Client: The surface this antibody covers on VapC, a bacterial ribonuclease, is a patch of helices and loops with a little strand.

Target: MILVDTSVWVEHLRHGLTRLDTLLQEGEVLIHPWVIGELACGQLRNRRDVLELLQGLPAAVVASDAEVLLLIERNQLMGRGIGYVDAHLLASARLSHCRLWSLDRRLAALAQEQGLADSAHPFQSGQPVDREADQE

Starting antibody: VH: QVQLQESGPGLVKPSQTLSLTCTVSGYSIDDGHNWNWIRQHPGKGLEWIGYIEVDGYTYYNPSLKSRVTISRDTSKNQFSLKLSSVTAADTAVYYCARLDEYVSYWGQGTLVTVSS VL: DVVMTQSPLSLPVTLGQPASISCRSSQSVKSLFLGDRLEWFQQRPGQSPRLLIYGASDRASGVPDRFSGSGSGTDFTLKISRVEAEDVGVYYCYQSGQPPLTFGQGTKLEIK

Predicted structure:
Amino acid sequence: MILVDTSVWVEHLRHGLTRLDTLLQEGEVLIHPWVIGELACGQLRNRRDVLELLQGLPAAVVASDAEVLLLIERNQLMGRGIGYVDAHLLASARLSHCRLWSLDRRLAALAQEQGLADSAHPFQSGQPVDREADQE
Amino acid sequence: QVQLQESGPGLVKPSQTLSLTCTVSGYSIDDGHNWNWIRQHPGKGLEWIGYIEVDGYTYYNPSLKSRVTISRDTSKNQFSLKLSSVTAADTAVYYCARLDEYVSYWGQGTLVTVSS
Amino acid sequence: DVVMTQSPLSLPVTLGQPASISCRSSQSVKSLFLGDRLEWFQQRPGQSPRLLIYGASDRASGVPDRFSGSGSGTDFTLKISRVEAEDVGVYYCYQSGQPPLTFGQGTKLEIK
Repeated sequence: MILVDTSVWVEHLRHGLTRLDTLLQEGEVLIHPWVIGELACGQLRNRRDVLELLQGLPAAVVASDAEVLLLIERNQLMGRGIGYVDAHLLASARLSHCRLWSLDRRLAALAQEQGLADSAHPFQSGQPVDREADQE
Repeated sequence: QVQLQESGPGLVKPSQTLSLTCTVSGYSIDDGHNWNWIRQHPGKGLEWIGYIEVDGYTYYNPSLKSRVTISRDTSKNQFSLKLSSVTAADTAVYYCARLDEYVSYWGQGTLVTVSS
Repeated sequence: DVVMTQSPLSLPVTLGQPASISCRSSQSVKSLFLGDRLEWFQQRPGQSPRLLIYGASDRASGVPDRFSGSGSGTDFTLKISRVEAEDVGVYYCYQSGQPPLTFGQGTKLEIK
């Protein structure tokens, strides 16, 4: 199971991502309510249908504010260039025992530091490593 | 504003590796979209070779998969095609392209001839 | 593989008359979140291809309104309401719904 961040959804909805299509077809995608909220604040093609489909996906465990604040302190997330939604996604990925996929370099780096990155090969210092997709 | 330009040898000997580079200006390949290689055999239609997604995942035409590698160099804003073990059947015009919605950007195309 | 079949492959048209090109896919090209992943490209003689229609029916930037696309699922149509001299070329349908991404055979449009 993979929790998919807003940045990945934006790329997919605008340009298409074969990797996300494959994960969706395999039932491997978790949605977060705050990701739905962020997408709803944007311009969505086929808005009603897209929002209904997102709400129909399996949801990640939502962390409490206290749990997120504890995560921030214990993992020293302050000053790392991420927002509160990003910290919620890290907490939810931990609670859901899943990986986190984000195109935001700072969030992706933090996910990798915490063993949450969804990759056959780790990202090099803020840059993805090119790789052939194994699923067809 | 966005421009794609193919570069590489126009003549390649059989059994060697065809190597092409697409230089992108007006957009960072690290910022989004899918980056394609497409070819067109003489007097024939278009054939998709493969593409690379924004975070480095590659997808290839199964008919070419054992021979093709697409890669990128984000520091030079370039992405590249390597096609190994070429034959005369690989003679074609090769295009790099961004084929996302709203507008497409194509290079001018480069003819690669595979001949002894 | 999704096979894209165009009809006709050769289309002679009198200047000012309508033209219609059919594209049929062997499987649905519909993506769950993205709708129909069907595009139409135009390739004028000696030029690179140009996007005309995306999402089966949406006109790309700078494309004249005499071009229109329709269809859903597996059956798609490109229409030109009045053919102009500059419309000479080869037209391709293209699907990006399932890898490998595939083109139709092309339809050569000519002024008779």

How does it sit?

Consultant: Residues marked heavy or light are the antibody's, all others are the target's, and numbering is sequential along each chain. The heavy loops cover Glu11, His15 to Arg19, and Leu103, while light CDR1 lies against Trp9 and several leucines. Every structure and outcome here is a prediction, untested by experiment.

Client: What happens with heavy p.His33Gly and light p.Gly97Phe?

Consultant: The mutant is computed to be favorable and becomes the running best. Heavy Gly33, in CDR1, keeps the backbone hydrogen bond to Glu11 but gives up His15, which heavy Asp100 now bonds. Light Phe97, in CDR3, packs against Asp21 and Gln25, where glycine only grazed Asp21. That added surface may help, though neither edit is tested alone.

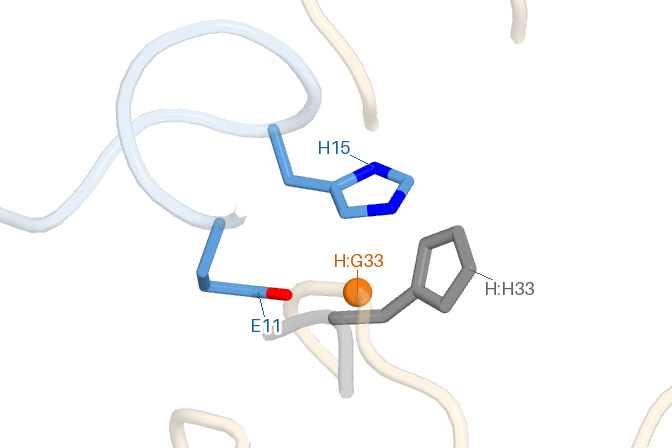
Heavy p.His33Gly near Glu11 and His15, with old side chains gray, new ones orange and target residues blue. Only one of the repeated predictions is pictured each time, with dashes for its possible hydrogen bonds; the text counts only contacts that most of the models share.

Client: And heavy p.Tyr27Leu with p.Thr58Ser?

Consultant: These are computed to be neutral. Both positions had only glancing contacts. The pose shifts and hydrogen bonds to His15, Arg19 and Trp101 disappear, with no evident cost.

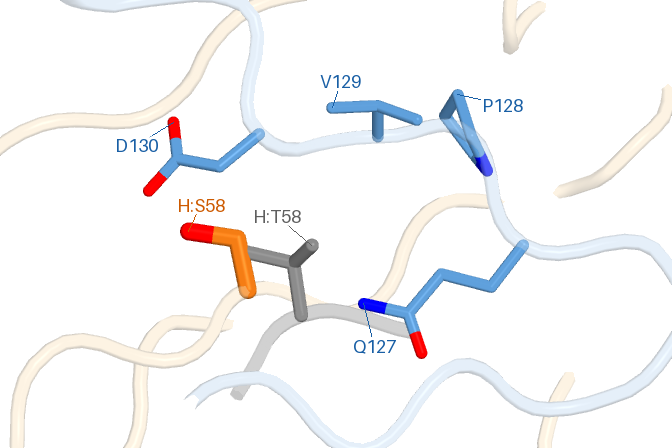
Heavy p.Thr58Ser beside Gln127 to Asp130.

Client: What about heavy p.Tyr57Phe and p.Tyr60Val?

Consultant: Neutral again, by computation. In CDR2, heavy Phe57 lacks the hydroxyl that bonded Arg19, but still packs there and adds Ala120, Pro128 and Arg131, perhaps in compensation. Heavy Val60 hardly reaches the target.

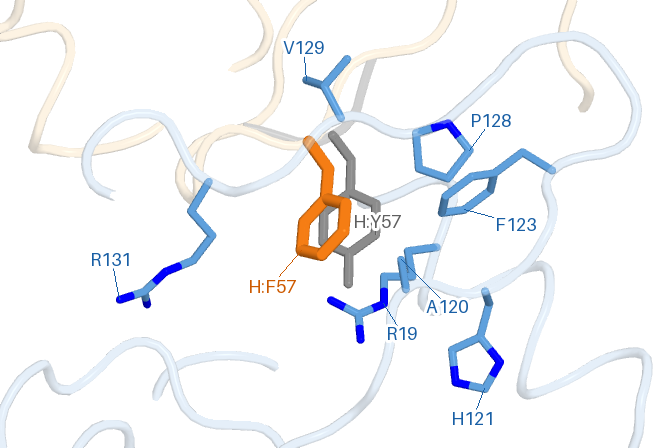
Heavy p.Tyr57Phe with Arg19, Ala120, Pro128 and Arg131.

Client: Suppose we combine heavy p.Val54Ile and p.Thr58Ser with light p.Phe33Ile and p.Leu34Phe?

Consultant: That mutant is computed to be unfavorable. Light Phe33 touched Trp9, Leu24, Leu53, Leu54 and Leu57; isoleucine keeps only Leu53, adding a backbone bond to Asn46. Heavy Ile54 and light Phe34 retain their partners, and heavy Ser58 stays peripheral. Poorer filling of the hydrophobic patch is a plausible cause, but four edits and a shifted pose leave it uncertain.

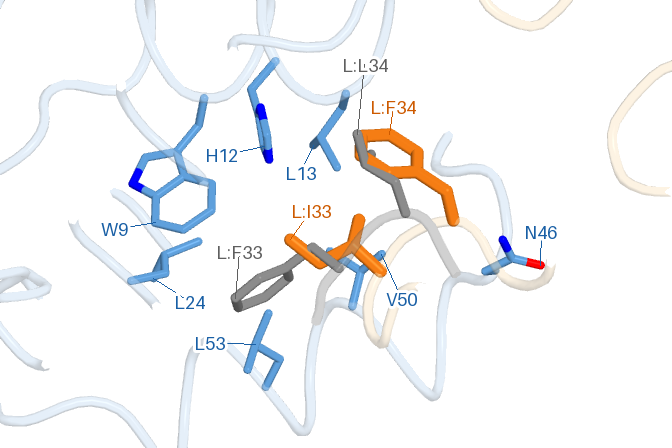
Light p.Phe33Ile and p.Leu34Phe among Trp9, His12, Leu13 and Leu53.

Client: How about heavy p.Asp30Ala and p.Glu101Tyr with light p.Phe97Val and p.Pro99Glu?

Consultant: The computed result is no change. Heavy position 101, in CDR3, trades its Arg45 salt bridge for a backbone bond to His15, while light Glu99 gains a bridge to Arg19. Light Val97 holds Asp21 but loses Gln25, and heavy Ala30 makes no contact. Gains and losses may cancel.

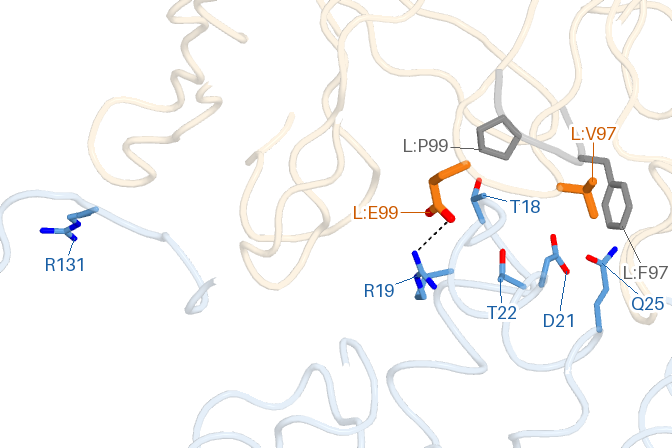
Light p.Phe97Val and p.Pro99Glu near Thr18, Arg19, Asp21 and Gln25.

Client: Heavy p.Gly56Tyr and p.Asp100Asn?

Consultant: They are computed to be neutral. Heavy Tyr56 merely brushes the target's tail, as glycine did. Heavy Asn100 bonds His15 like the aspartate, suggesting that this contact needs no charge.

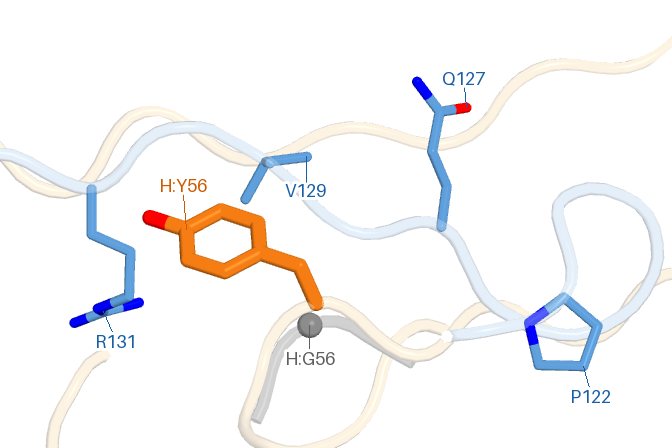
Heavy p.Gly56Tyr near Val129 and Arg131.

Client: What follows from heavy p.Tyr59Glu and light p.Arg37Asn?

Consultant: This pair is computed to be unfavorable. Heavy position 59 loses its hold on Thr18 and the Arg19 backbone, while light position 37 moves from grazing His15 and Gly16 to bonding Asp21. In the shifted pose, other hydrogen bonds to Thr18 and Arg19 vanish, and heavy Arg72 nears the like-charged Arg105. That wider rearrangement may be the cost.

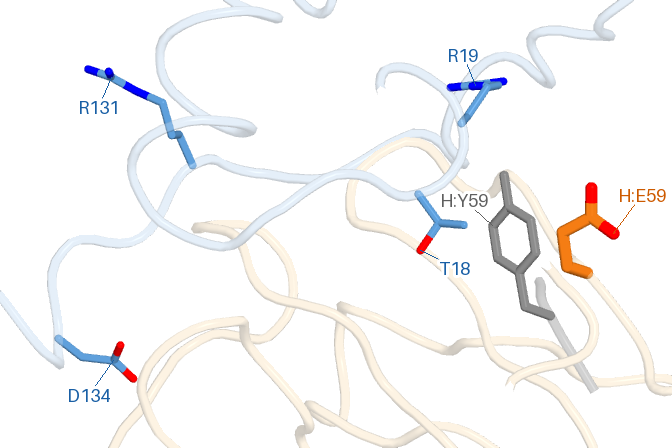
Heavy p.Tyr59Glu beside Thr18 and Arg19.

Client: And heavy p.Asp100Ser with p.Glu101Leu?

Consultant: Computed to be favorable, this mutant is the new running best. Heavy Ser100 loosens its contact with His15, and heavy Leu101 exchanges the Arg45 salt bridge for packing on Arg14 and His15. Exposed salt bridges often contribute little, so covering these side chains with a nonpolar group may be worth more, though the two edits come together.

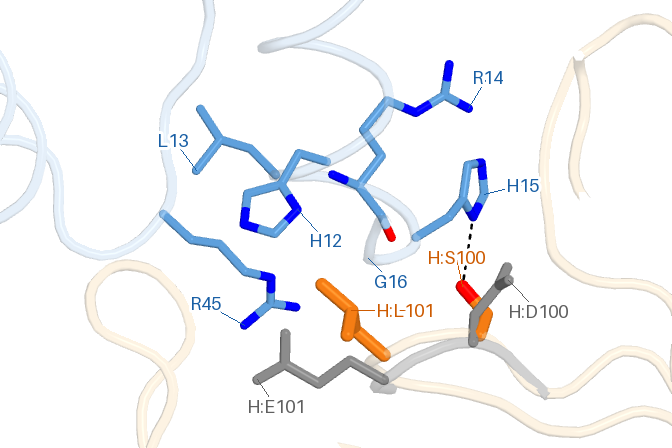
Heavy p.Glu101Leu and p.Asp100Ser with Arg14, His15 and Arg45.

Client: What of heavy p.Glu53Ala and light p.Phe97Trp?

Consultant: Their computed effect is neutral. Heavy Ala53 gives up Leu17 and the Thr18 backbone bond. Light Trp97 covers Asp21 and Gln25 as phenylalanine did, so the bigger ring finds no new partner.

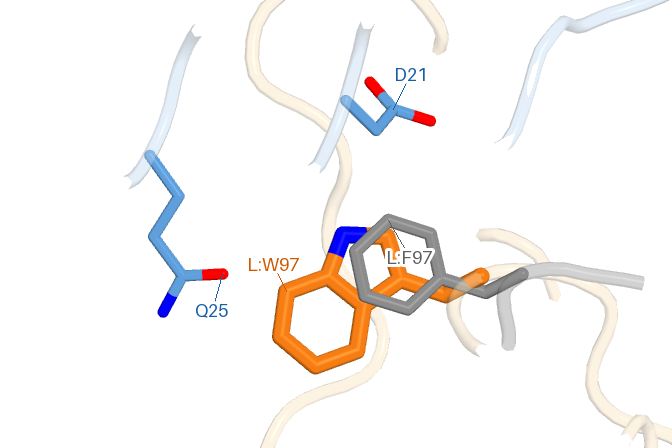
Light p.Phe97Trp against Asp21 and Gln25.

Client: Heavy p.Leu101Met with p.Tyr102Arg?

Consultant: This mutant is computed to be level with the running best. Heavy Met101 preserves the packing on Arg14 and His15. Heavy Arg102 still lies against Arg45 and adds a bond to the Arg14 backbone, which charge repulsion may offset.

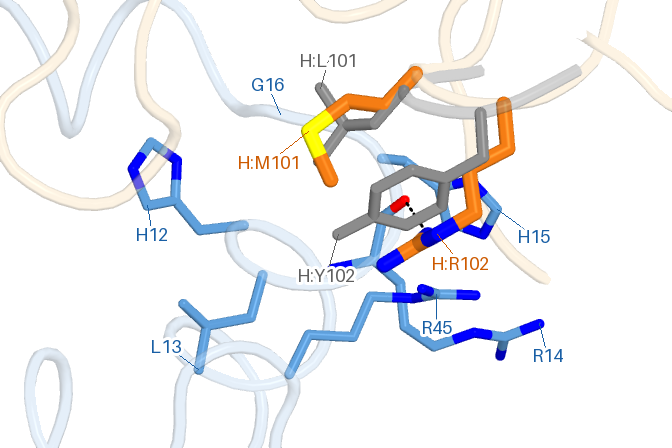
Heavy p.Leu101Met and p.Tyr102Arg near Arg14, His15 and Arg45.

Client: Do heavy p.Asp55Ser and p.Ser100Asn change anything?

Consultant: They are computed to be neutral. Heavy position 55 loses a salt bridge to Arg19 and most of its Leu103 contact, while heavy Asn100, like serine, skims His15. The contacts don't explain why the losses are tolerated.

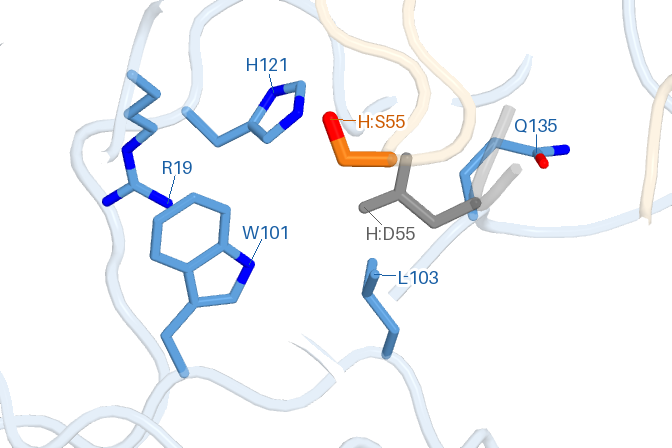
Heavy p.Asp55Ser with Arg19, Trp101 and Leu103.

Client: What about light p.Phe33Leu and p.Pro99Ala?

Consultant: Together they are computed to be unfavorable. Light Leu33 keeps Trp9 and Leu53 and finds Leu13 and Val50, but loses Leu24, Leu54 and Leu57. Light Ala99 slips from Thr18 as the pose moves. Like the isoleucine mutant, this suggests the patch prefers a broad ring, although neither isolates the position.

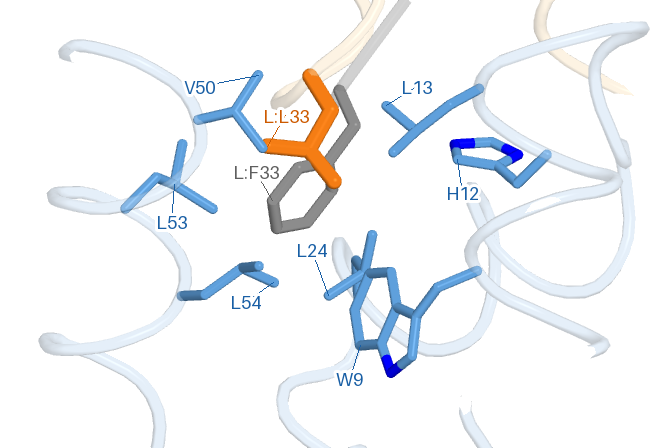
Light p.Phe33Leu among Trp9, Leu24, Leu53 and Leu54.

Client: And heavy p.Gly56Arg, p.Tyr57Asn, p.Leu101Met and p.Tyr102Trp?

Consultant: No change is computed. Heavy Arg56 reaches Gln124, while heavy Asn57 keeps His121 but leaves Arg19 and Ala120. Heavy Met101 and heavy Trp102 maintain the packing on Arg14, His15 and Arg45, so contacts seem mostly redistributed.

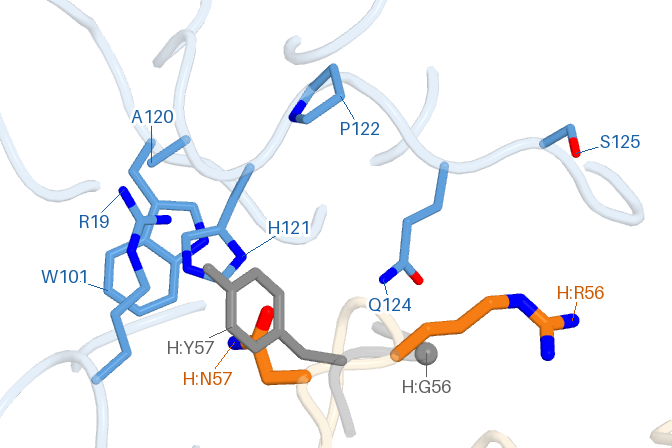
Heavy p.Tyr57Asn and p.Gly56Arg near Arg19, His121 and Gln124.

Client: How do heavy p.Trp35Leu, p.Glu53Gln and p.Tyr59Gly fare with light p.Pro99Glu?

Consultant: The mutant is computed to be favorable and takes over as the running best. Heavy position 35 contacts no target residue either way. Heavy Gln53 keeps Leu17, but all three of heavy Gln53, heavy Gly59 and light Glu99 lose or loosen contact with Thr18. The pose shifts, and the light Ser96 backbone now bonds Thr18. These contacts don't explain the gain, but evidently heavy Tyr59 can be spared.

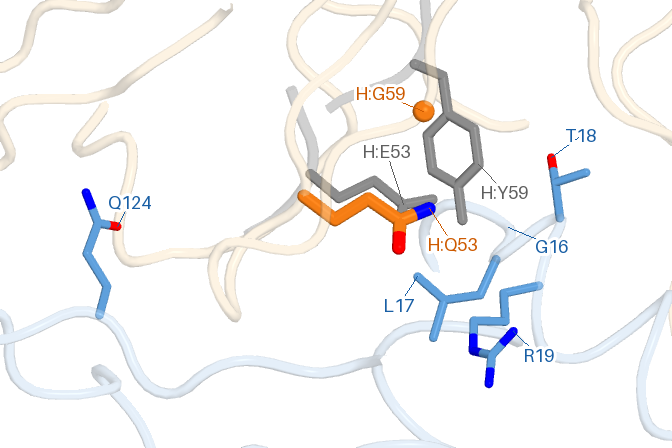
Heavy p.Glu53Gln and p.Tyr59Gly along Gly16 to Arg19.

Client: What happens with heavy p.Asp31Gln, p.Asn34Gln, p.Tyr51Phe and p.Tyr102Thr?

Consultant: The set is computed to be neutral. Heavy position 34 switches its hydrogen bonds from the His15 and Gly16 backbone to Thr18, where heavy Phe51 now packs. Heavy Thr102 loses Arg45, and heavy Gln31 remains marginal. The Thr18 gains may balance the losses.

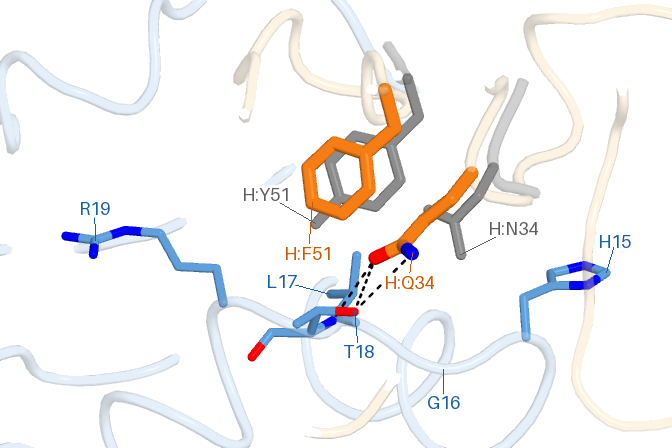
Heavy p.Asn34Gln and p.Tyr51Phe along His15 to Arg19.

Client: Heavy p.Asp30Thr, p.Asn34Ser, p.Gln53Glu and p.Leu99Phe?

Consultant: Here too the computed outcome is unchanged. Heavy Thr30 leaves Asp130, heavy Ser34 drops the bonds to His15 and Gly16, and heavy Phe99 makes no contact. Heavy Glu53 exchanges Leu17 for a salt bridge to Arg19, possibly compensating.

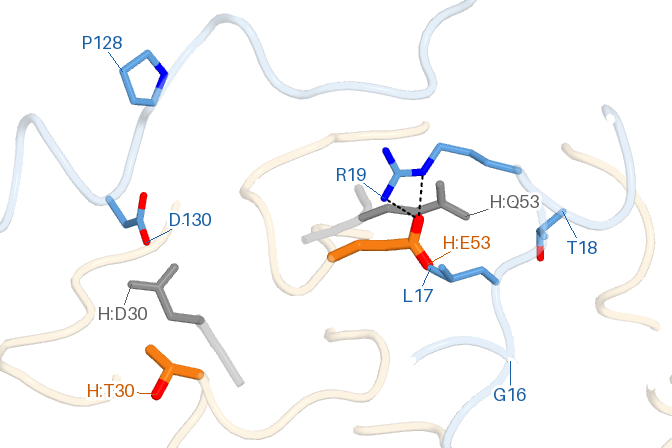
Heavy p.Gln53Glu and p.Asp30Thr with Leu17, Arg19 and Asp130.

Client: And heavy p.Arg98Lys and p.Leu101Asp with light p.Leu34Ala and p.Tyr54Trp?

Consultant: This mutant is computed to be strongly unfavorable. Light Ala34 loses His12 and Leu13. Heavy Asp101 keeps His15, adding a backbone bond, but no longer packs on Arg14 or Gly16. Heavy Lys98 still only grazes His15, and light Trp54, in the framework, packs on Arg45 while heavy Tyr102 leaves it. Losing two well-placed leucines is the likeliest cause, though their shares are unknown.

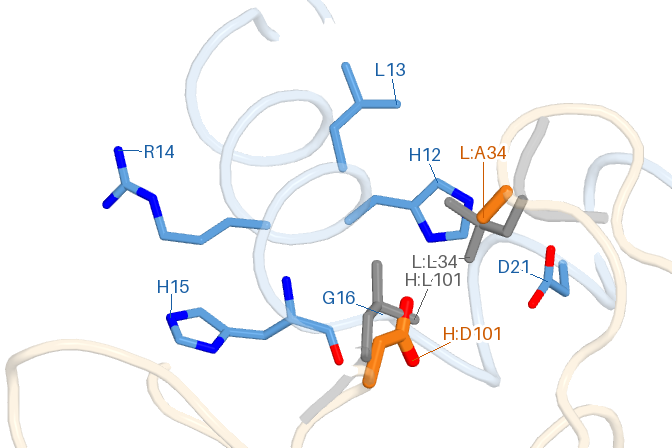
Heavy p.Leu101Asp and light p.Leu34Ala along His12 to Gly16.

Client: Which design is best overall?

Consultant: It carries heavy p.His33Gly, p.Trp35Leu, p.Glu53Gln, p.Tyr59Gly, p.Asp100Ser and p.Glu101Leu, plus light p.Gly97Phe and p.Pro99Glu. It is computed to be far more favorable than the start, with a confidently predicted interface.

Its sequence: VH: QVQLQESGPGLVKPSQTLSLTCTVSGYSIDDGGNLNWIRQHPGKGLEWIGYIQVDGYTGYNPSLKSRVTISRDTSKNQFSLKLSSVTAADTAVYYCARLSLYVSYWGQGTLVTVSS VL: DVVMTQSPLSLPVTLGQPASISCRSSQSVKSLFLGDRLEWFQQRPGQSPRLLIYGASDRASGVPDRFSGSGSGTDFTLKISRVEAEDVGVYYCYQSFQEPLTFGQGTKLEIK

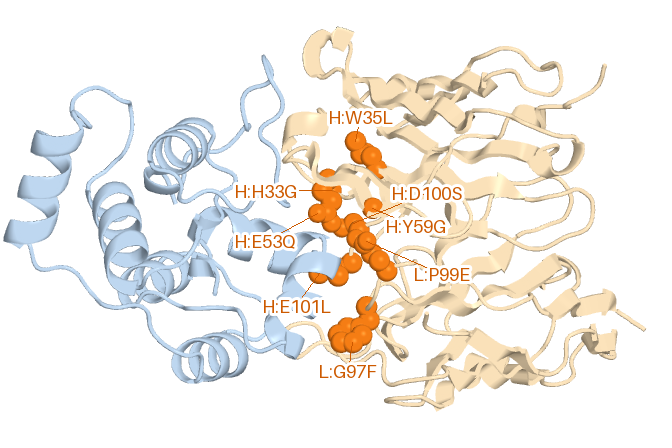
The final complex, target pale blue and antibody pale orange, with side chains that differ from the start as orange spheres.

Client: So what does this target want?

Consultant: The predictions favor nonpolar packing on its helices and the adjoining loop: an aromatic ring at light 33 against Trp9 and the leucines, leucine at light 34 on His12 and Leu13, and leucine or methionine at heavy 101 over Arg14 and His15. Phenylalanine or tryptophan suits light 97, beside Asp21 and Gln25, though valine is tolerated in one combination.

Hydrogen bonds from heavy Gly33, heavy Asn34 and heavy Ser100 line the stretch from Glu11 to Gly16, but the side-chain bonds appear exchangeable, as do many heavy CDR2 contacts. New salt bridges to Arg19 bring no clear gain. The predictions argue against shrinking light 33 or 34, putting an acid at heavy 101, or pairing heavy Glu59 with light Asn37, with the caution that all of this is inferred from edits made in groups.